# A nanobody interface with a Bacteroidales VRR-NUC domain protein

Target, a VRR-NUC domain-containing protein from Bacteroidales: MNEKLLERKLREAIKKLGGKALKFSSPYETGYPDRLILMPGGRTYWAELKTTGKKPTEKQLLRQLELRSLGFVSEVIDSIGTLNNFLMRLENERE

Starting binder, a 122-residue nanobody (VHH): DVQLVESGGGLVQPGGSLRLSCAASGRTSSIAAMGWFRQAPGKEREFIGAIVWSSGSTYYALSEKGRFTISRDNSKNTLYLQMNSLRPEDTAVYYCAADSEDRLGSGNSPYWGQGTLVTVSS

Folding the sequences together gives this model.
């Protein structure tokens, strides 16, 4: 599964849930996930999109650990399976 | 599953040093990164820094002032935090955390240790 197809599927699924999936870039700190997901109820989520079989870079791994340890949902999405896991997490928190 | 156990905390005078350890056991071959965090009473958890397990590359929070050093011993699956020039403000419970390849993309949180208390007081 290439990254562009996963991005489209993610964006469309988030829109159906009433949220926005935005591209994120930080000029001073590299390695943050490239997607910022905003959901109703003031909820913020992070996702790093990868082509299937590609691993996160060293900085991406460190940023994932940092974000998850601060209490944010932050995931690597590299397949339909990991996309579905992410979406299930968001739906379980949607009330 | 990965289990993390912190040790090395205790009471220390201002200006002193401590070395904290975090021993990893279980499915340690899948560990991708480990890090140190702390939480002082009544405060939010604070990131200190992390290490990429395979390369040993370290990263520190921007607020870190160079008094703390993160290292690892691959043969013992142990993460270290060397803390120098300790101040009363460093009083906190120090936590070790690990992310593994099998947990990224699963919807689960990272693995956490139980924490070790560091008290810096006269």
């Amino acid at each position: 599964m290439n990254e562009k197809l996963l991005e489209r599927k993610l964006r469309e699924a988030i829109k159906k849930l009433g949220g926005k999936a935005l591209k994120f870039s930080s000029p001073y700190e590299t390695g943050y996930p490239d997607r910022l997901i905003l959901m109703p109820g003031g909820r913020t989520y992070w996702a790093e999109l990868k082509t299937t079989g590609k691993k996160p870079t060293e900085k991406q791994l460190l940023r994932q650990l940092e974000l998850r340890s601060l209490g944010f949902v932050s995931e690597v999405i590299d397949s339909i399976g990991t996309l579905n896991n992410f979406l299930m997490r968001l739906e379980n928190e949607r009330e | 599953d990965v289990q993390l156990v912190e040790s090395g905390g205790g009471l220390v005078q201002p200006g002193g040093s401590l070395r904290l350890s975090c021993a990893a056991s279980g499915r340690t071959s899948s560990i991708a990164a480990m890090g140190w965090f702390r939480q002082a009473p009544g405060k939010e958890r604070e990131f200190i820094g992390a290490i990429v397990w395979s390369s040993g590359s370290t990263y520190y929070a921007l607020s870190e002032k160079g008094r703390f050093t993160i290292s690892r011993d691959n043969s013992k699956n142990t993460l270290y935090l060397q803390m120098n020039s300790l101040r009363p403000e460093d009083t906190a419970v120090y936590y070790c955390a690990a992310d593994s390849e099998d947990r990224l993309g699963s919807g689960n949180s990272p693995y956490w240790g139980q924490g070790t208390l560091v008290t810096v007081s006269s």

The site centres on a helical stretch of the target from E58 to S69, where L61, L62 and L65 lie among polar and charged residues. Around it are the target's loop residues E29, K55 and P56, strand residues E75 and V76, and helical residues G81, T82 and N85. Numbering is sequential along each chain and follows no antibody scheme.

All structures, and all gains, losses and ties in binding, are computed rather than measured. Each variant is built on the best design so far, called the template, and compared with it. The first template is the starting binder, which has no reliable placement on the target.

## The three CDR loops

Against the target, S106Q/N108W is predicted to make a worse binder. Both substitutions enlarge CDR3 side chains, one to a longer amide and the other to a bulky aromatic ring. Neither template nor variant docks convincingly, so contacts cannot explain the result.

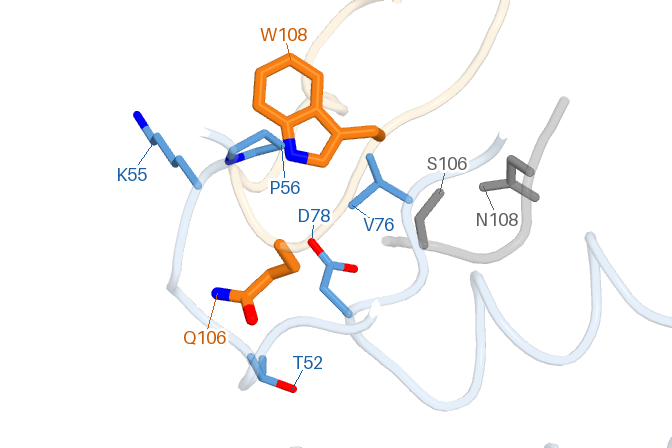
S106Q/N108W near target T52, K55, P56, V76 and D78, with the old binder laid onto the new pose, old side chains in gray, new ones in orange and target residues in blue. Here and below, any dashes link polar atoms that lie close in one sampled model; a bond that most other predictions lack is treated as absent in the text.

M34L comes out weaker than the template in the prediction. It exchanges a flexible CDR1 methionine for a branched side chain of similar size. The binding geometry stays uncertain, and so does the cause of the loss.

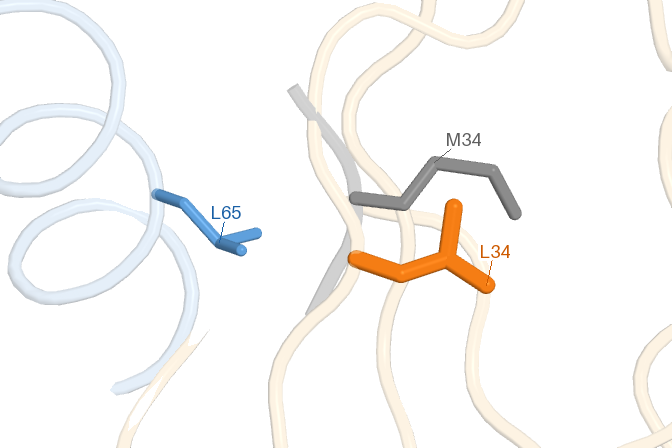
M34L shown with target L65.

The predicted affinity of S55R/Y59F is compromised. In CDR2, the pair adds a long, positively charged side chain and removes the hydroxyl from an aromatic ring. With no trustworthy pose before or after, the effect cannot be traced to a contact or to either substitution.

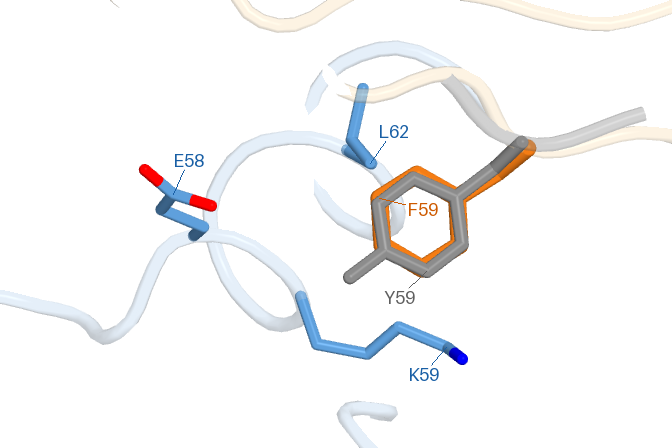
Y59F shown with target E58, K59 and L62.

D99G makes for a worse binder in the model. Glycine removes an acidic side chain from CDR3 and allows the backbone more freedom. The nanobody still has no settled position from which to read a cause, and the starting design remains the template.

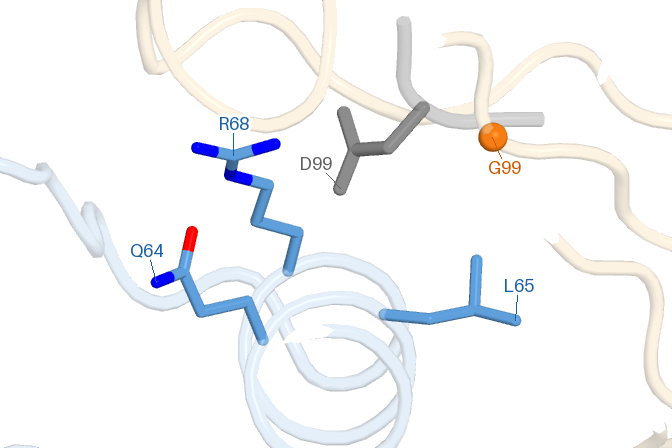
D99G shown with target Q64, L65 and R68.

A33I is predicted to bind far more strongly than the template. Where the alanine design has no dependable pose, the variant docks with I33 of CDR1 against target L61, L62 and L65. These leucines form a hydrophobic patch on one face of the helix. Isoleucine probably reaches and buries surface that a lone methyl group cannot, giving the nanobody an anchor. A33I is carried forward.

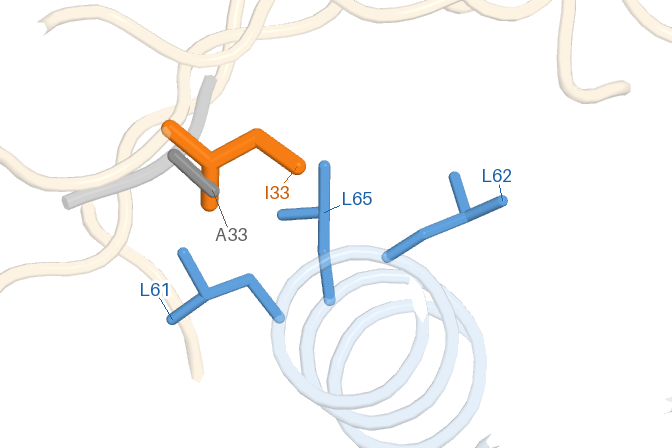
A33I shown with target L61, L62 and L65.

## CDR3 around target R68

Computed affinity for S109A/P110Q is severely compromised. In the template, binder S109 only grazes target R68, while P110 rests against target L65 and R68. The variant loses its defined pose altogether. A polar glutamine may suit the leucine surface poorly, and removing proline may loosen the loop, but the effects of the two substitutions are not separated.

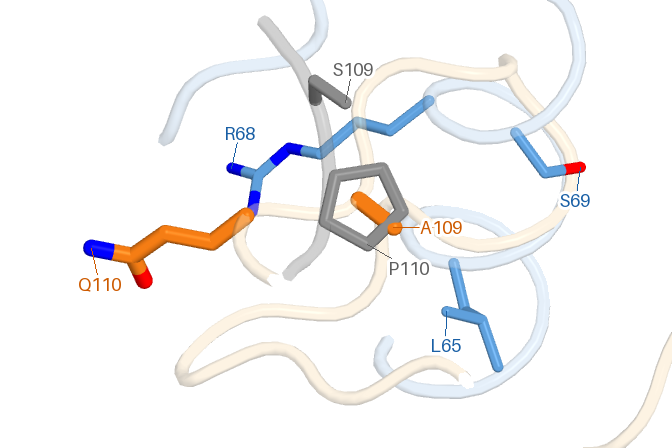
S109A/P110Q near target L65, R68 and S69, with the variant laid onto the earlier design's pose.

Against this target, N108Y/P110M makes for a better predicted binder. The pose shifts, and position 108 trades asparagine's contact with target V73 for tyrosine packing against target P56, L61, Q64 and V76, plus a backbone hydrogen bond to R68. Binder M110 keeps proline's contacts with target L65 and R68 and extends to S69.

Elsewhere, binder D99 gains a hydrogen bond to target Q64, and binder E101 forms a salt bridge with target K55. The larger side chains appear to seat CDR3 across more of the site, although this comparison alone cannot divide the credit. Both join I33 in the template.

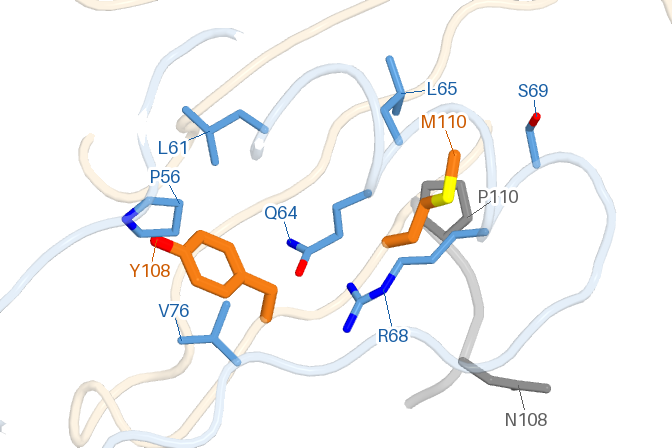
N108Y/P110M near target P56, L61, Q64, L65, R68, S69 and V76, with the old binder laid onto the new pose.

Relative to that template, S106F/M110A is modelled as much weaker. Binder S106, which only brushes target V76 and T82, becomes a large aromatic, while position 110 loses the side chain lying along target L65, R68 and S69. The variant can no longer be placed reliably. Lost packing at 110, crowding at 106 or both could be responsible.

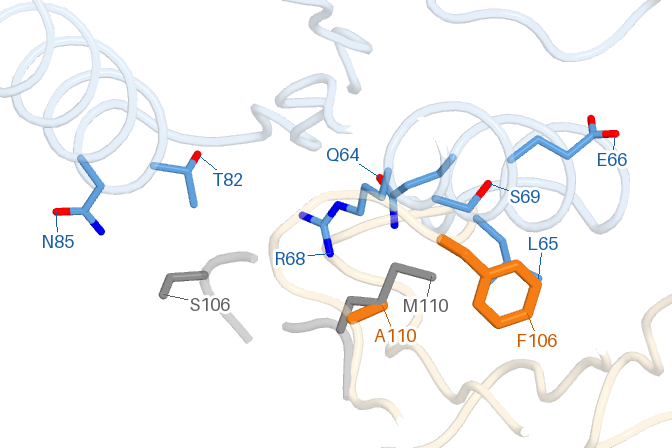
S106F/M110A near target L65, R68, S69, T82 and N85, with the variant laid onto the earlier design's pose.

Expected affinity is reduced for S106A/Y108N. Position 106 remains marginal, now skimming target R68 and E75. Binder N108 hydrogen-bonds to target R89 in place of the tyrosine's broad packing and its backbone bond to target R68. The backbone of binder G107 gains a hydrogen bond to target E75, while binder D99 loses its bond to target Q64. The new polar contacts seem not to repay what is lost.

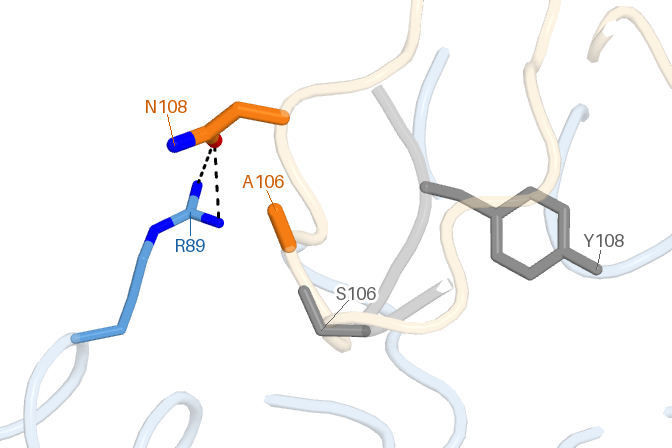
S106A/Y108N shown with target R89, with the old binder laid onto the new pose.

## The surface around target P56, E58 and L61

A32I/V52F is predicted to make a worse binder. In CDR1, I32 touches target L61 just as alanine does. In CDR2, F52 extends valine's contact with target E58 to L61 and L62. CDR3 also adds contacts: D99 meets target L65, and Y108 leans on target R68 and makes a backbone hydrogen bond to E75.

However, binder I33 loses target L61, framework F37 loses target L65, and binder S57 loses its hydrogen bond to target E58. The added bulk plausibly displaces interactions that are worth more than those it creates.

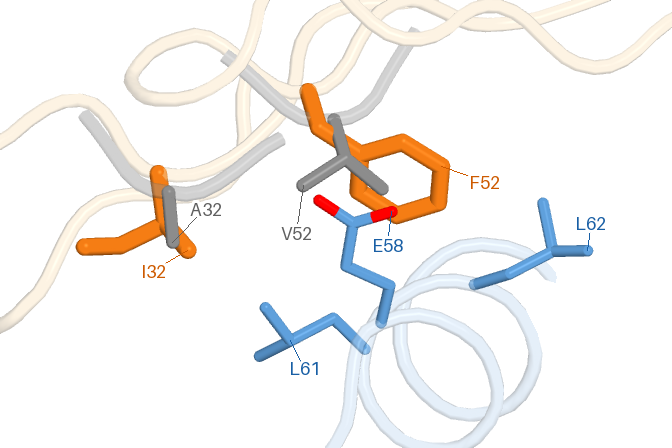
A32I/V52F shown with target E58, L61 and L62.

Y108N on its own is computed to be weaker than the template. Asparagine makes only glancing contact with target R68, G71, F72 and R89, abandoning the surface formed by P56, L61, Q64 and V76. The hydrogen bond from binder D99 to target Q64 goes too. Since M110 is retained, this variant isolates a contribution from the tyrosine and shows that Y108N is costly even without S106A.

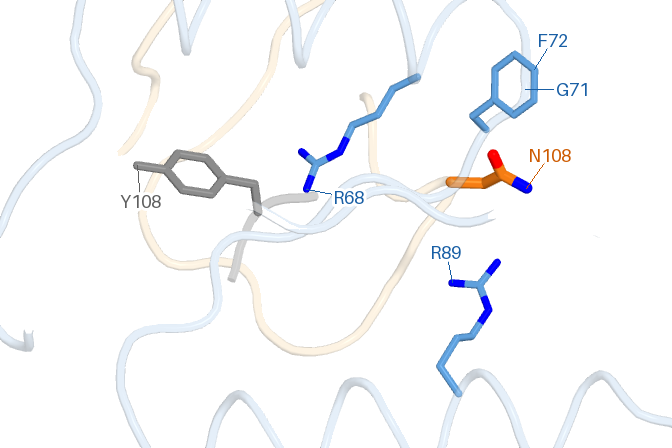
Y108N near target R68, G71, F72 and R89, with the old binder laid onto the new pose.

Predicted affinity is compromised for Y108R. Arginine preserves the backbone hydrogen bond to target R68 but none of the ring's packing. Binder D99 loses its bond to target Q64, and binder E101 its salt bridge with target K55. Length alone seems no substitute for the ring, and a positive charge may be unwelcome near target K55 and R68.

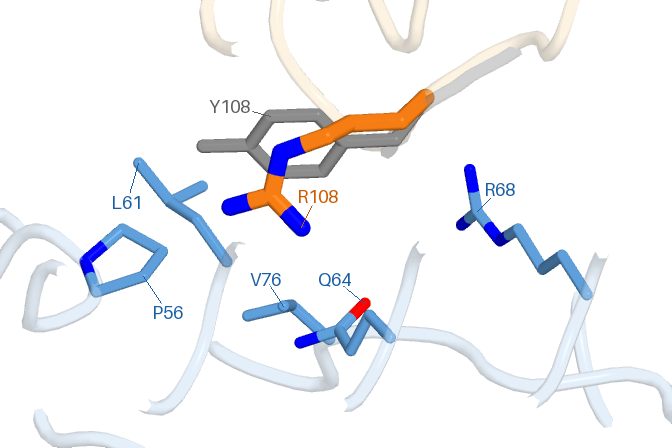
Y108R shown with target P56, L61, Q64, R68 and V76.

Y108M makes for a worse binder in the prediction. Methionine lies against target R68 instead of covering the tyrosine's patch. Binder D99 picks up target L65 but loses its bond to Q64, and binder F37 comes away from target L65. Together with the asparagine and arginine results, this suggests that the patch favors tyrosine's broad, flat shape, and that hydrophobicity alone is insufficient. The template keeps Y108.

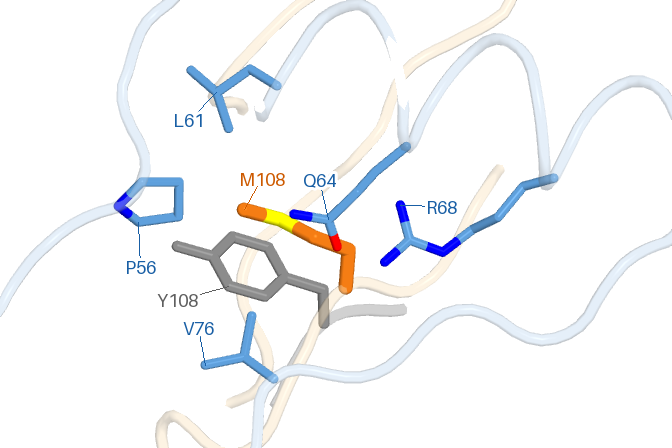
Y108M shown with target P56, L61, Q64, R68 and V76.

## Along the target helix and at its margins

D99G, now in the template carrying I33, Y108 and M110, is predicted to be far weaker. This CDR3 aspartate hydrogen-bonds to target Q64 and both packs against and forms a salt bridge with target R68. Glycine holds no consistent contact, and binder R45 also loses its hydrogen bond to the backbone of target S69. The loss could reflect missing polar bonds, empty space beside target R68 or a more flexible loop.

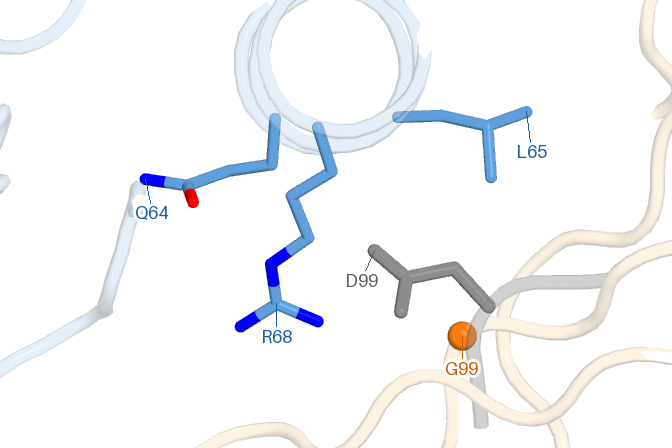
D99G shown with target Q64, L65 and R68.

Modelled affinity falls sharply for I33A/D99E. Binder A33 no longer engages target L61, L62 and L65. Binder E99 keeps the hydrogen bond to target Q64 and the salt bridge with R68, adding packing against Q64 and L65 and a hydrogen bond to the L65 backbone. The bond from binder R45 to target S69 is lost. Given the earlier effect of A33I, removing isoleucine is the likely main cause, but glutamate's own effect is unresolved.

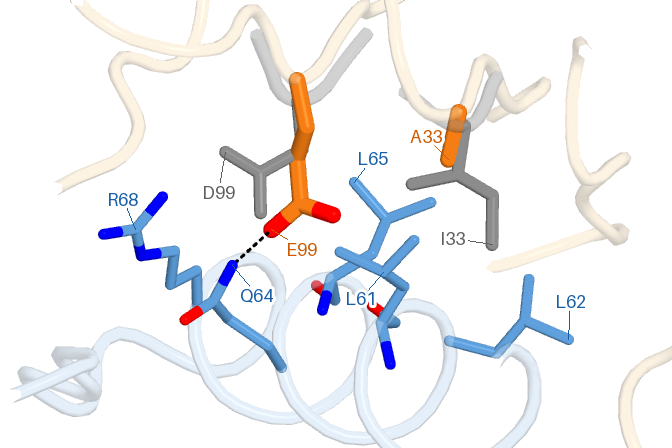
I33A/D99E shown with target L61, L62, Q64, L65 and R68.

Against the target, I33W/A50I is expected to make a far worse binder. In the template, I33 sits on the leucine patch and A50 of CDR2 lies just within reach of target L62 and L65. Enlarging both leaves no credible pose. They may overfill the space over the helix, though neither substitution can be blamed individually.

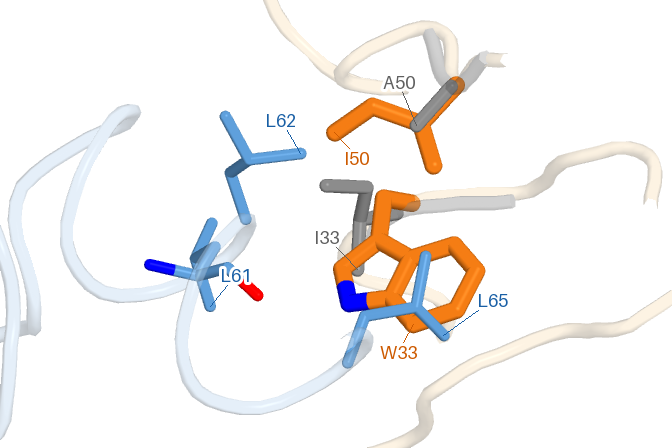
I33W/A50I near target L61, L62 and L65, with the variant laid onto the earlier design's pose.

S57N and the template are about equivalent in predicted binding. Either side chain at this CDR2 position hydrogen-bonds to target E58, and asparagine adds some packing against it. Both can donate to a carboxylate, which probably explains the tolerance. The template retains S57.

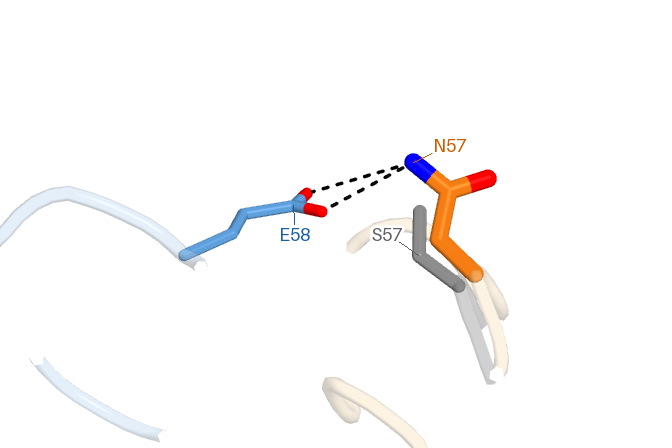
S57N shown with target E58.

Predicted affinity is improved for D99L/S106L. Binder L99 gives up the hydrogen bond to target Q64 and the salt bridge with R68, but still packs against that arginine. Binder L106 replaces serine's faint contacts with target V76 and T82 by resting on G81 and making a backbone hydrogen bond to N85. In CDR2, Y59 gains packing against target E58.

A negative charge at 99 is therefore dispensable, at least alongside L106. In view of the glycine results, filling the space beside target R68 may matter more than pairing with its charge. Neither leucine is tested alone, and both are carried forward.

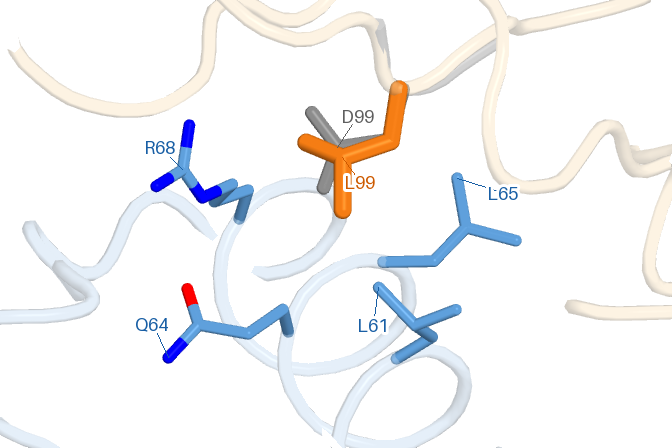
D99L shown with target L61, Q64, L65 and R68.

## The whole interface

The best design overall carries A33I/D99L/S106L/N108Y/P110M. It has a confidently modelled interface and is predicted to bind far better than the starting nanobody.

Final sequence: DVQLVESGGGLVQPGGSLRLSCAASGRTSSIAIMGWFRQAPGKEREFIGAIVWSSGSTYYALSEKGRFTISRDNSKNTLYLQMNSLRPEDTAVYYCAALSEDRLGLGYSMYWGQGTLVTVSS

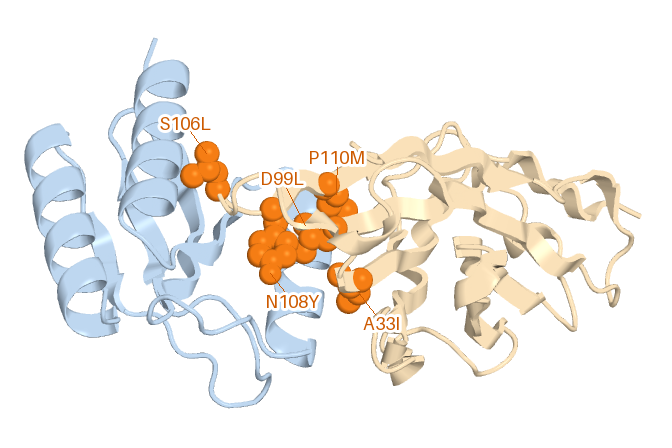
The final complex, with the target in pale blue, the binder in pale orange and side chains that differ from the start as orange spheres.

## What the target wants from a binder

The predictions favor well-fitted hydrophobic cover for the target helix, with the clearest evidence at binder positions 33 and 108. Position 33 suits a medium-sized, branched aliphatic side chain, which in the final design meets target L61 and L62. Position 108 suits tyrosine, whose ring lies against target P56 and V76 while its backbone bonds to R68. Binder A32 and framework F37, F47 and W112 extend the cover from target L61 to S69.

Elsewhere in CDR3, the favored design has leucine at 99 against target R68, leucine at 106 against target G81, and methionine at 110 along target L65, R68 and S69, each supported only as part of a pair. Polar partners line the rim: binder S55, S57 and Y59 hydrogen-bond to target E58, with asparagine tolerated at 57, and binder E101 pairs with target K55.

The predictions disfavor alanine at binder position 33, glycine at 99, and asparagine, arginine or methionine at 108. They also disfavor the pairs that put glutamine or alanine at 110, and those that add bulk over the leucine patch, A32I/V52F and I33W/A50I. Overall, they favor extending the interface in ways that leave I33 and Y108 seated on the target.